# Tuning an antibody against an HDIG domain protein, change by change

The target was an HDIG domain-containing metalloprotein from Eubacteriales, or possibly one domain of it: MTVEKKLFHVIDDHLLHEKHPSAYLNEISVLPKFEKYPFNMLLDLKKTEQDPFHHPEGDVWNHTMLVIDEAAKRKMESVNPKVFMWAALLHDIGKPAATKLRRGK

The starting binder was an antibody Fv, made of a heavy and a light variable domain: VH: EVQLVESGGGLVQPGGSLRLSCAASGFTFSDYDMVWVRQAPGKGLEWVAFINRDGRSIYYADTMKGRFTISRDNSKNTLYLQMNSLRAEDTAVYYCTRSVLSTFDLDVWGQGTLVTVSS VL: DIQMTQSPSSLSASVGDRVTITCSASSSVPPVYWYQQKPGKSPKPWIYRTSNLYSGVPSRFSGSGSGTDFTLTISSLQPEDFATYYCQHTFAYEYTFGQGTKVEIK

Backbone model:
């Protein structure tokens, strides 16, 4: 099994089973293995600023970490908690590219 | 009180098989990932296998690949290690351990069960 | 795979000495864990997430480090600290232990 596939399984387990899945994601986000495709797309969220008035947490990564922890409180209300949590994690994955195209937004 | 108690160790000839059990009590077993760790006499700690709480993720150390099978029965609060094709280098005390998913520390250890592989 | 190397393999020191044990990873790792093991006993959790003491661990123990290099320090060695200490790291559900450092009292 590839490192990427193993890491997907670990993230999936944290999303499904943890109260605060953001703790693990913050921890691994600084490791070299997380800098490779496809996980580097999540890291790009750290470099994408948001309006501080509407998102006082700063960058898109911090916003995403708050979203997945809030989603974790409600995941058992979903028909498919796995899909629900992955959707929460990935909801802004396109935002870095879109912000760049709109000149820093 | 949180407790892990291993059993099933003993003397076995090379090429033989043993099944280890670990009885868990004092906590909600199905909420925790579990790990086997072994220690050969006079040697250090060596990871053997991991199984997550729902049994969906299972990983082995390379040296055990193909010979050992970790499993769990959450209805019986029991962790298992099926060991096949045993070799002299598998001689060790085998520890059942509880893994805390959020931090990956092994926070509860059993007393261990000795497996001796000798002709 | 990430290797964890402890240094020294063994040491002998007097009561009251400051003792430092190092644990080096072959590449950058998340926070590491330390275990104390006395002869004939199971390992005990000692330090979690690099620097946090488990309940009941004496305050003379401390942990520090980041990236590839981690330390366990005993500020004033006591006779009950005779033991072997192991560092541990986990990545992708694979657990790696250092080879251990045996601490003996002179």

Residues are numbered sequentially along each chain, not by an antibody scheme. All structures and effects here were computed by a prediction model, so real binding may differ.

The site was mostly helical. The heavy chain faced the target's acidic Asp12, Asp13 and Glu18, along with His14 and His17. The light chain met its nonpolar Leu7, Val10 and Leu31 and formed salt bridges with Lys6 and Glu27. Each candidate was made from the best design so far, called the parent.

## 1. Heavy-chain Tyr59Gly and Leu101Gln, light-chain Arg49Met

Together, these changes sharply decreased predicted affinity. In the parent, heavy-chain Tyr59 lay against target Met1 and Lys6, heavy-chain Leu101 met target His14 and Glu18, and light-chain Arg49 paired with target Glu27. The candidate could not be placed reliably on the target, so its contacts were unknown, and no single change could be blamed.

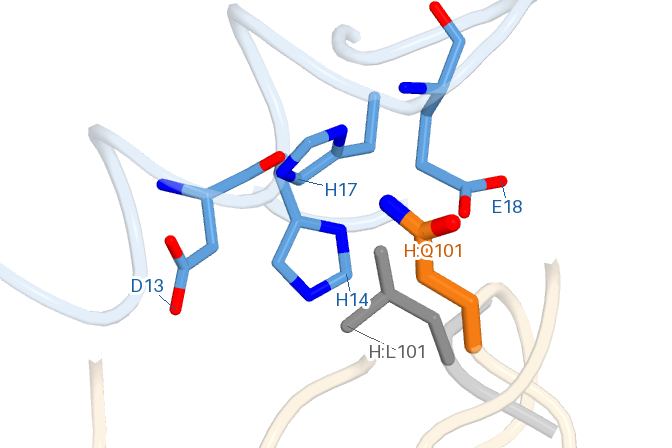
Heavy-chain Leu101Gln overlaid on the parent's pose, with the old side chain gray, the new one orange, and target Asp13, His14, His17 and Glu18 blue. Only one of the repeated predictions is pictured each time, with dashes for its possible hydrogen bonds; some don't hold up in repeat predictions, and the text doesn't count them.

## 2. Heavy-chain Asp54Glu

With Asp54Glu in CDR-H2, the antibody was predicted to bind more tightly. Both acids hydrogen-bonded to target His17. The longer glutamate also came near the like charge of target Asp13, and heavy-chain Arg53 lost its salt bridge to target Glu18, so the contacts did not explain the gain. This candidate became the parent.

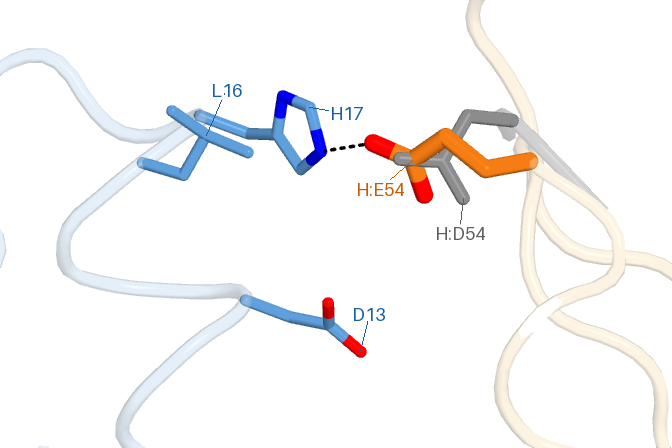
Heavy-chain Asp54Glu beside target Asp13, Leu16 and His17.

## 3. Light-chain Ser28Ala

Ser28Ala in CDR-L1 left computed binding about level. Alanine rested against target Pro32 just as serine had, suggesting that the hydroxyl contributed little. The parent kept its serine.

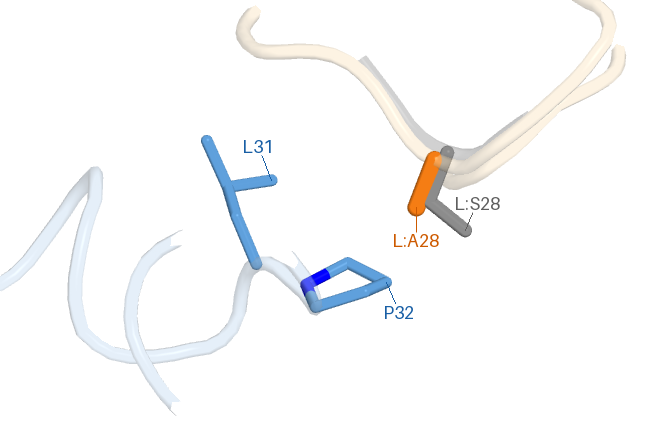
Light-chain Ser28Ala with target Leu31 and Pro32.

## 4. Light-chain Ser28Asn

Predicted affinity also held steady with Ser28Asn, which was not kept. The larger amide only grazed target Pro32, and light-chain Ile2 lost contact with target Lys33. Apparently neither contact mattered much.

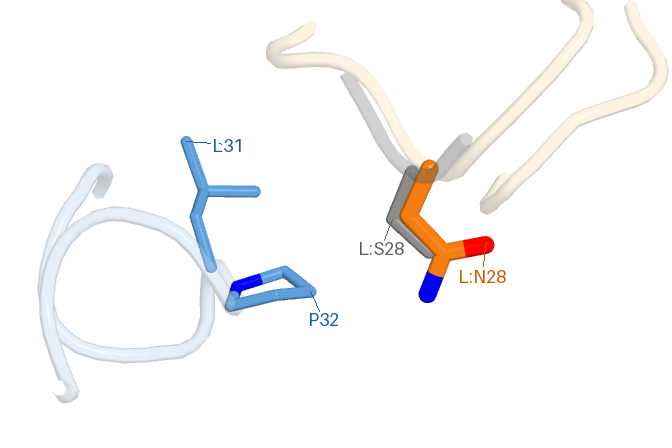
Light-chain Ser28Asn near target Leu31 and Pro32.

## 5. Heavy-chain Ser57Tyr

Ser57Tyr in CDR-H2 was predicted to stabilize the complex. The parent's serine scarcely reached target His9 and Asp13, whereas tyrosine packed against both and against Asp12, to which it also hydrogen-bonded. The ring probably covered helix surface that serine had left open. Although heavy-chain Asp33 now sat near the like charge of target Asp13, the change was carried forward.

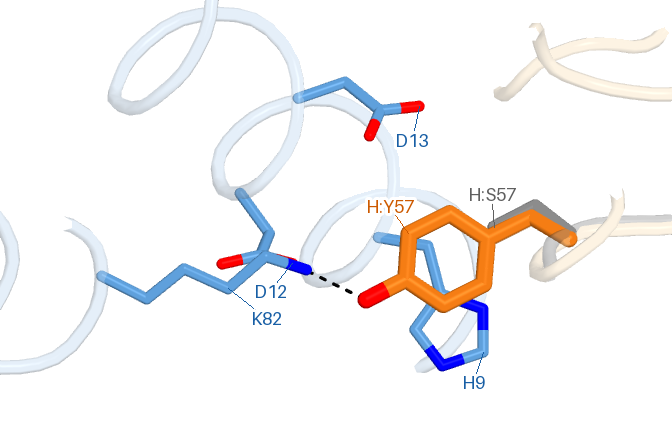
Heavy-chain Ser57Tyr with target His9, Asp12, Asp13 and Lys82.

## 6. Heavy-chain Tyr59Phe, light-chain Val29Lys and Tyr93His

Computed binding went down steeply with this trio. Heavy-chain Phe59 packed against the target but lacked the hydroxyl that had bonded to its His9. Light-chain His93 kept a hydrogen bond to target Asp13 and contact with Val10, but no longer packed against Asp13. Light-chain residue 29 only brushed target Leu31 in either form.

A new salt bridge from heavy-chain Arg56 to target Asp12 did not compensate. Either tyrosine may have mattered, but the three changes were not separated.

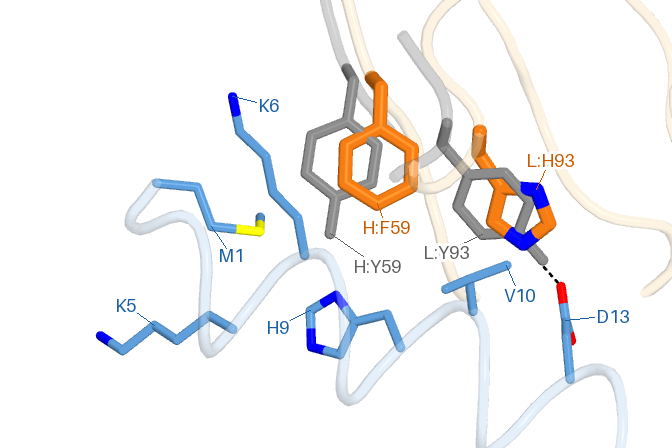
Heavy-chain Tyr59Phe and light-chain Tyr93His with target Met1, Lys6, His9, Val10 and Asp13.

## 7. Heavy-chain Ser102Gly

Ser102Gly in CDR-H3 made little difference to predicted affinity. Serine had only skimmed target His14 and Glu18. Glycine's backbone gained a hydrogen bond to that histidine while heavy-chain Leu101 lost its own, plausibly an even trade. The parent stayed.

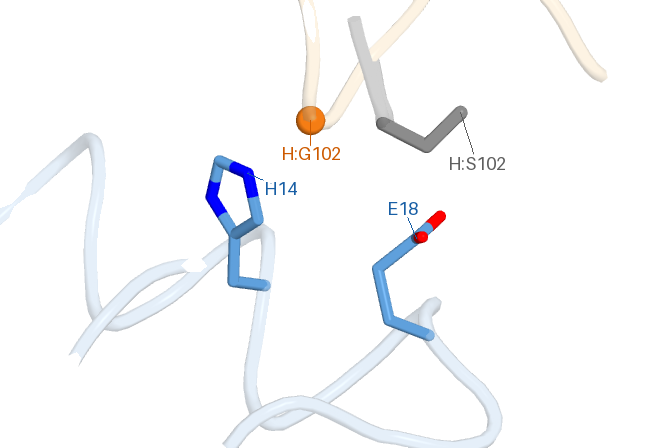
Heavy-chain Ser102Gly next to target His14 and Glu18.

## 8. Heavy-chain Ser102His

The Ser102His candidate was predicted to bind about as tightly as the parent and was set aside. Despite its size, histidine made only glancing contact with target Glu18. With glycine and histidine both tolerated, this side chain seemed to do little at the interface.

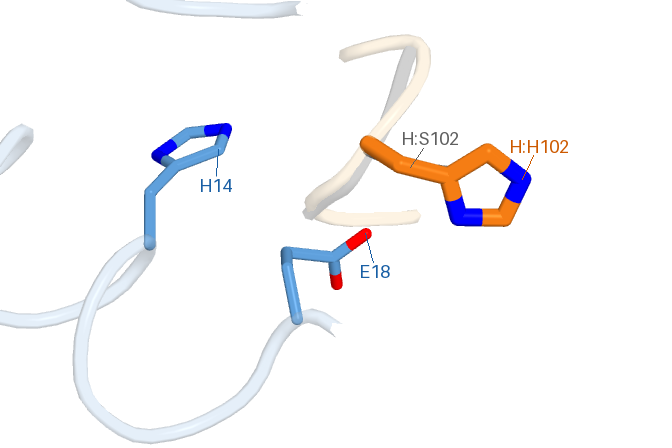
Heavy-chain Ser102His with target His14 and Glu18.

## 9. Heavy-chain Tyr57Asn

Predicted affinity was lower with Tyr57Asn. Asparagine still met target His9 and formed a hydrogen bond to Asp13, but gave up the packing against both target aspartates and the bond to Asp12. Heavy-chain Asp33 also no longer crowded target Asp13. These compensations seemed worth less than the ring's broad contact, and tyrosine stayed.

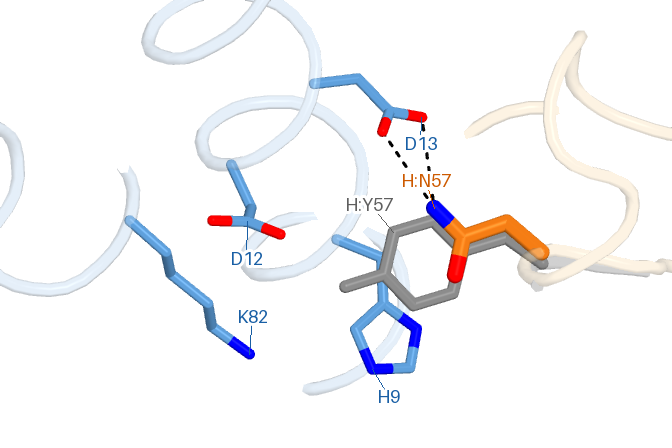
Heavy-chain Tyr57Asn near target His9, Asp12, Asp13 and Lys82.

## 10. Heavy-chain Glu54Asp, Arg56Gly and Phe104Tyr

This combination left computed binding essentially unchanged. Heavy-chain Asp54 and Gly56 made no stable target contact, which removed both a hydrogen bond to target His17 and a positive charge near target Lys82. In CDR-H3, Tyr104 kept packing against target His14 and Tyr24 but lost Val10. It hydrogen-bonded to His14, while heavy-chain Leu101 lost its backbone bond there. Gains and losses may have cancelled, and none of the changes was kept.

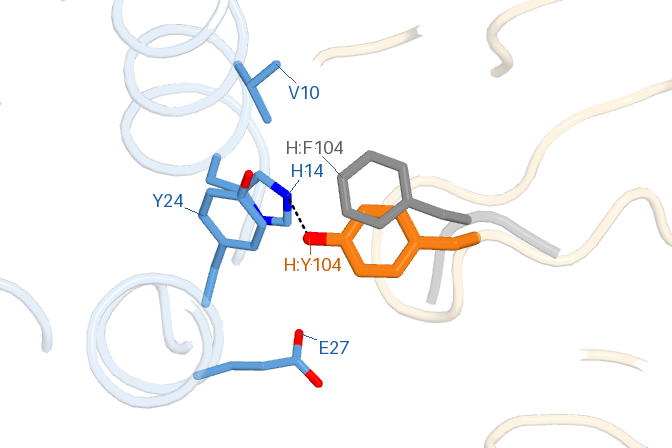
Heavy-chain Phe104Tyr among target Val10, His14, Tyr24 and Glu27.

## 11. Heavy-chain Asn52Lys

Asn52Lys in CDR-H2 was predicted to destabilize the complex severely. Lysine replaced a hydrogen bond to target Asp13 with a salt bridge, which looked attractive in isolation. However, heavy-chain Arg53 and Glu54 both lost their contacts with target His17, and heavy-chain Arg56 no longer sat near target Lys82. The longer side chain may have pushed the loop out of position.

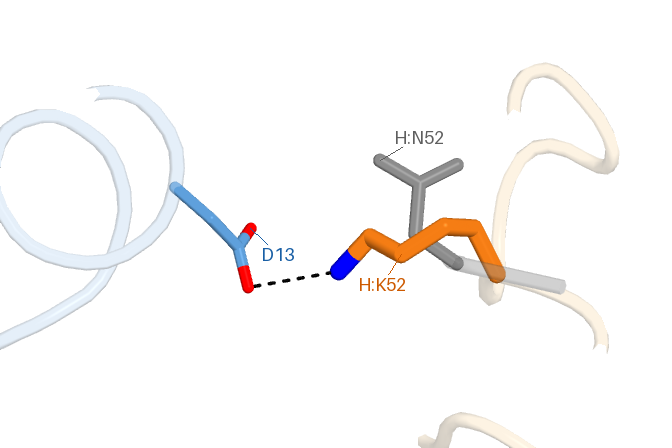
Heavy-chain Asn52Lys facing target Asp13.

## 12. Light-chain Pro30Trp

Predicted affinity hardly moved with Pro30Trp in CDR-L1. Proline had rested on target Leu31, while the bulky tryptophan merely grazed target Glu27. Elsewhere, heavy-chain Arg56 gained salt bridges to target Asp12 and Asp13, perhaps offsetting the lost packing. The parent was retained.

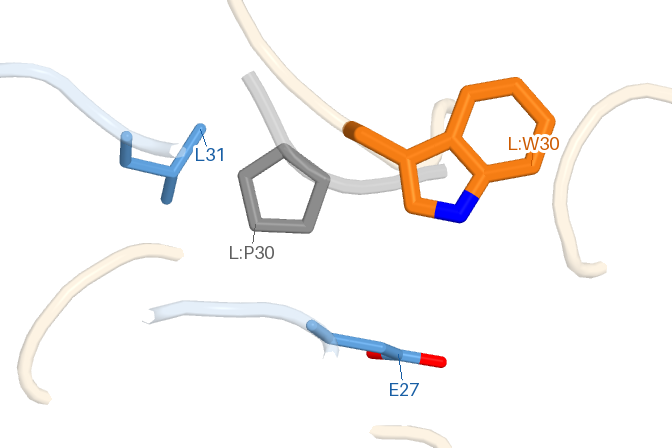
Light-chain Pro30Trp with target Glu27 and Leu31.

## 13. Heavy-chain Tyr57Thr

With Tyr57Thr, the antibody was predicted to bind more weakly. Threonine retained only a faint contact with target His9, and heavy-chain Asn52 lost its hydrogen bond to target Asp13. Serine, asparagine and threonine had now all trailed tyrosine, suggesting that small polar residues could not span this patch.

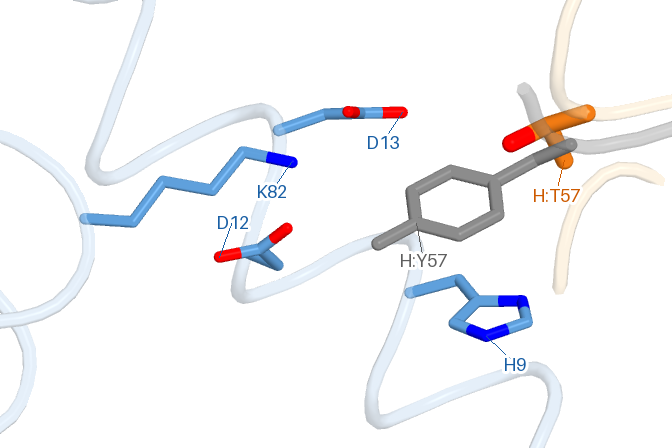
Heavy-chain Tyr57Thr beside target His9, Asp12, Asp13 and Lys82.

## 14. Heavy-chain Glu54Asn

Glu54Asn had no clear effect on computed binding and was not adopted. The neutral amide removed a negative charge near target Asp13 but also lost the hydrogen bond to target His17. Relief from repulsion may have balanced the missing bond.

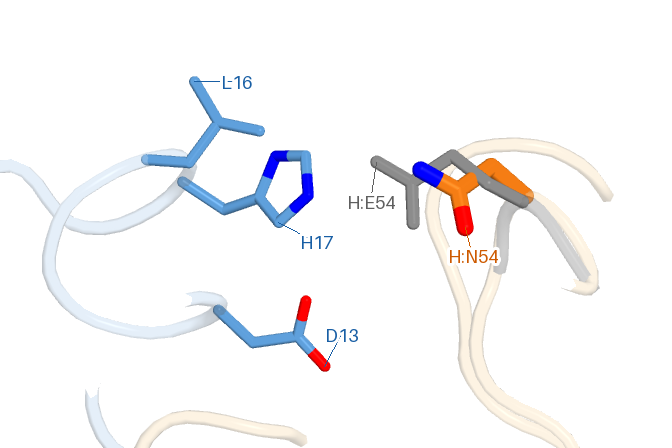
Heavy-chain Glu54Asn near target Asp13, Leu16 and His17.

## 15. Heavy-chain Arg56Glu, light-chain Pro30Leu and Pro31Asn

Predicted affinity increased with these three changes. Reversing the charge at heavy-chain position 56 turned a likely repulsion from target Lys82 into a salt bridge, though it put an acid near target Asp12. Light-chain Leu30 kept proline's contact with target Leu31 and added Glu27, which light-chain Asn31 now touched only lightly. Light-chain Phe91 also gained contact with target Val3.

The charge pairing and the extra packing were both plausible contributors, but neither was tested alone. All three changes entered the parent.

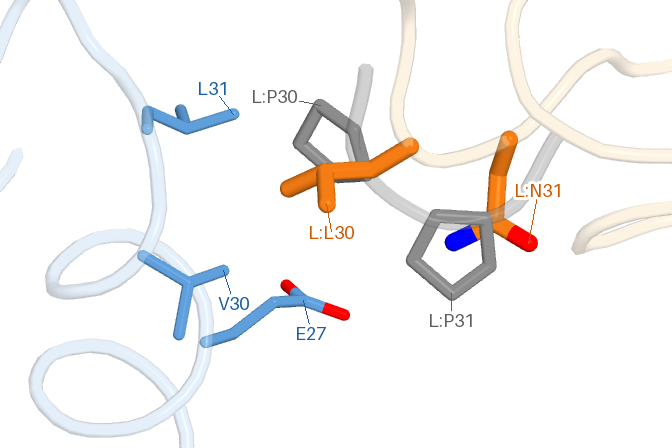
Light-chain Pro30Leu and Pro31Asn with target Glu27, Val30 and Leu31.

## 16. Heavy-chain Leu101Arg

Leu101Arg in CDR-H3 sent computed binding far down. Leucine had packed against target Asp13, His14 and Glu18, with a backbone hydrogen bond to His14. Arginine exchanged these contacts for salt bridges to the two acids. CDR-H2 contacts shifted too, with heavy-chain Glu56 taking over the bond to target His17 from heavy-chain Glu54. A snug fit seemed to matter more here than complementary charge.

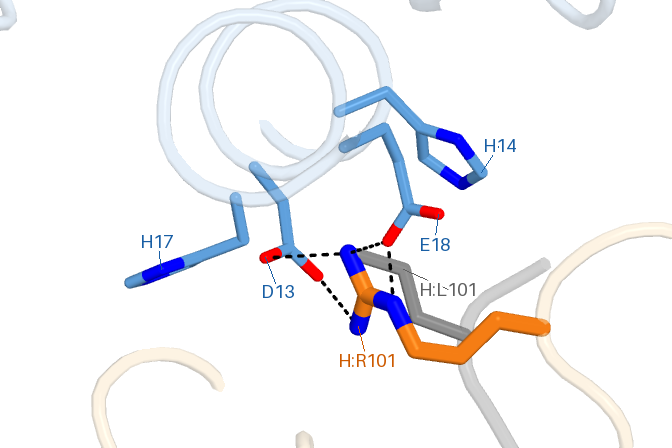
Heavy-chain Leu101Arg among target Asp13, His14, His17 and Glu18.

## 17. Heavy-chain Tyr59Lys

Predicted affinity was much lower with Tyr59Lys in CDR-H2. Tyrosine had lain against target Met1 and Lys6 and hydrogen-bonded to His9. The candidate yielded no trustworthy arrangement of the complex, so new contacts could not be read. Losing the ring and placing a positive charge near target Lys6 were both possible causes. Unlike candidates 1 and 6, this one isolated the position.

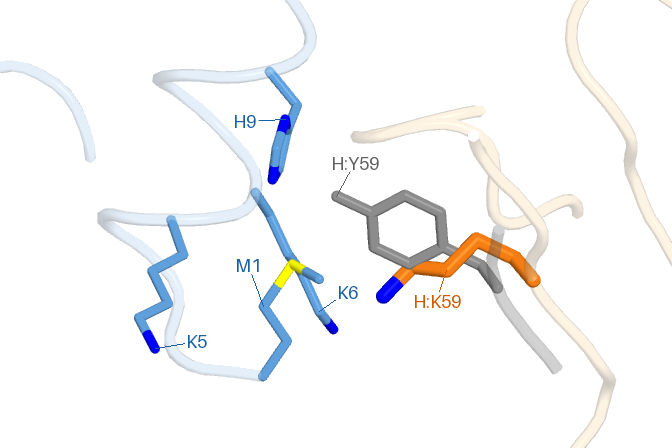
Heavy-chain Tyr59Lys with target Met1, Lys5, Lys6 and His9.

## 18. Heavy-chain Glu54Arg

Glu54Arg left predicted affinity about the same, and the parent stood. Arginine lay against target Leu16, giving up the hydrogen bond to target His17 while removing the like-charge pairing with Asp13. Acidic, neutral and basic residues had thus fared similarly here, so no particular charge seemed required.

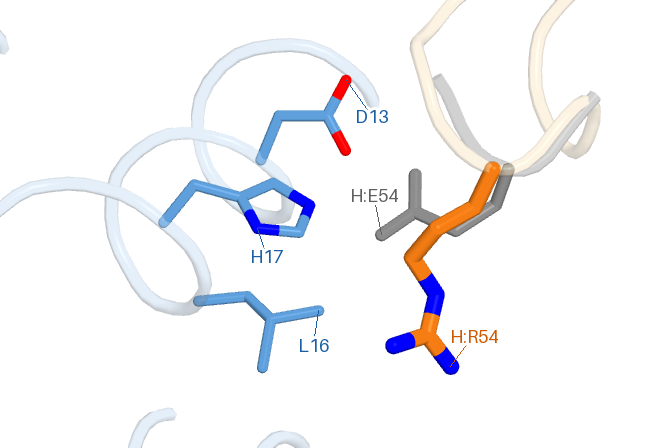
Heavy-chain Glu54Arg beside target Asp13, Leu16 and His17.

## The resulting design

Candidate 15 was the best overall: VH: EVQLVESGGGLVQPGGSLRLSCAASGFTFSDYDMVWVRQAPGKGLEWVAFINREGEYIYYADTMKGRFTISRDNSKNTLYLQMNSLRAEDTAVYYCTRSVLSTFDLDVWGQGTLVTVSS VL: DIQMTQSPSSLSASVGDRVTITCSASSSVLNVYWYQQKPGKSPKPWIYRTSNLYSGVPSRFSGSGSGTDFTLTISSLQPEDFATYYCQHTFAYEYTFGQGTKVEIK

It carried heavy-chain Asp54Glu, Arg56Glu and Ser57Tyr with light-chain Pro30Leu and Pro31Asn. Its interface was modelled with confidence, and it was predicted to bind far more tightly than the starting antibody.

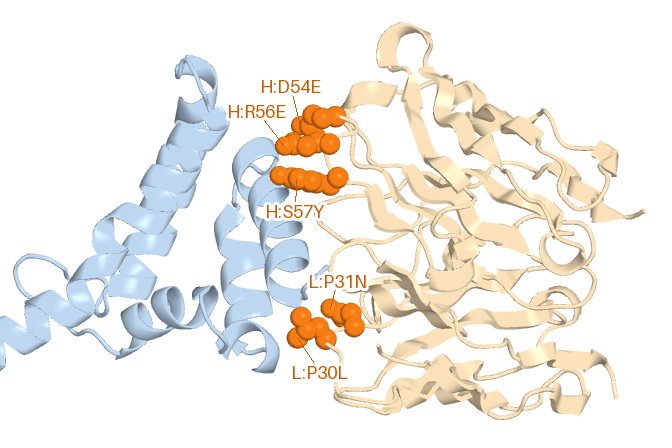
The whole final complex, with the target pale blue, the binder pale orange and the side chains that differ from the start as orange spheres.

## What this target wants from a binder

The predictions favored close packing and well-placed hydrogen bonds along the target's first helix. Tyrosine was preferred at heavy-chain position 57, across target His9, Asp12 and Asp13, and at heavy-chain position 59, beside target Lys6 and His9. Compact heavy-chain Asn52 suited target Asp13, and nonpolar heavy-chain Leu101 suited the surface around target His14.

Heavy-chain Phe104 and light-chain Phe91 and Tyr93 supplied further aromatic packing, while light-chain Arg49 and Glu94 paired with target Glu27 and Lys6, although none was tested alone. Heavy-chain Glu56 with light-chain Leu30 and Asn31 was favored as a set. Light-chain position 28 and heavy-chain position 102 tolerated the substitutions tried. At heavy-chain position 54, glutamate improved on aspartate, but asparagine and arginine served about as well as glutamate.

The predictions argued against shrinking heavy-chain Tyr57, replacing heavy-chain Tyr59, or chasing the target's acids with long basic side chains at heavy-chain positions 52 and 101. Those side chains made their salt bridges, but existing contacts were lost and predicted affinity fell sharply.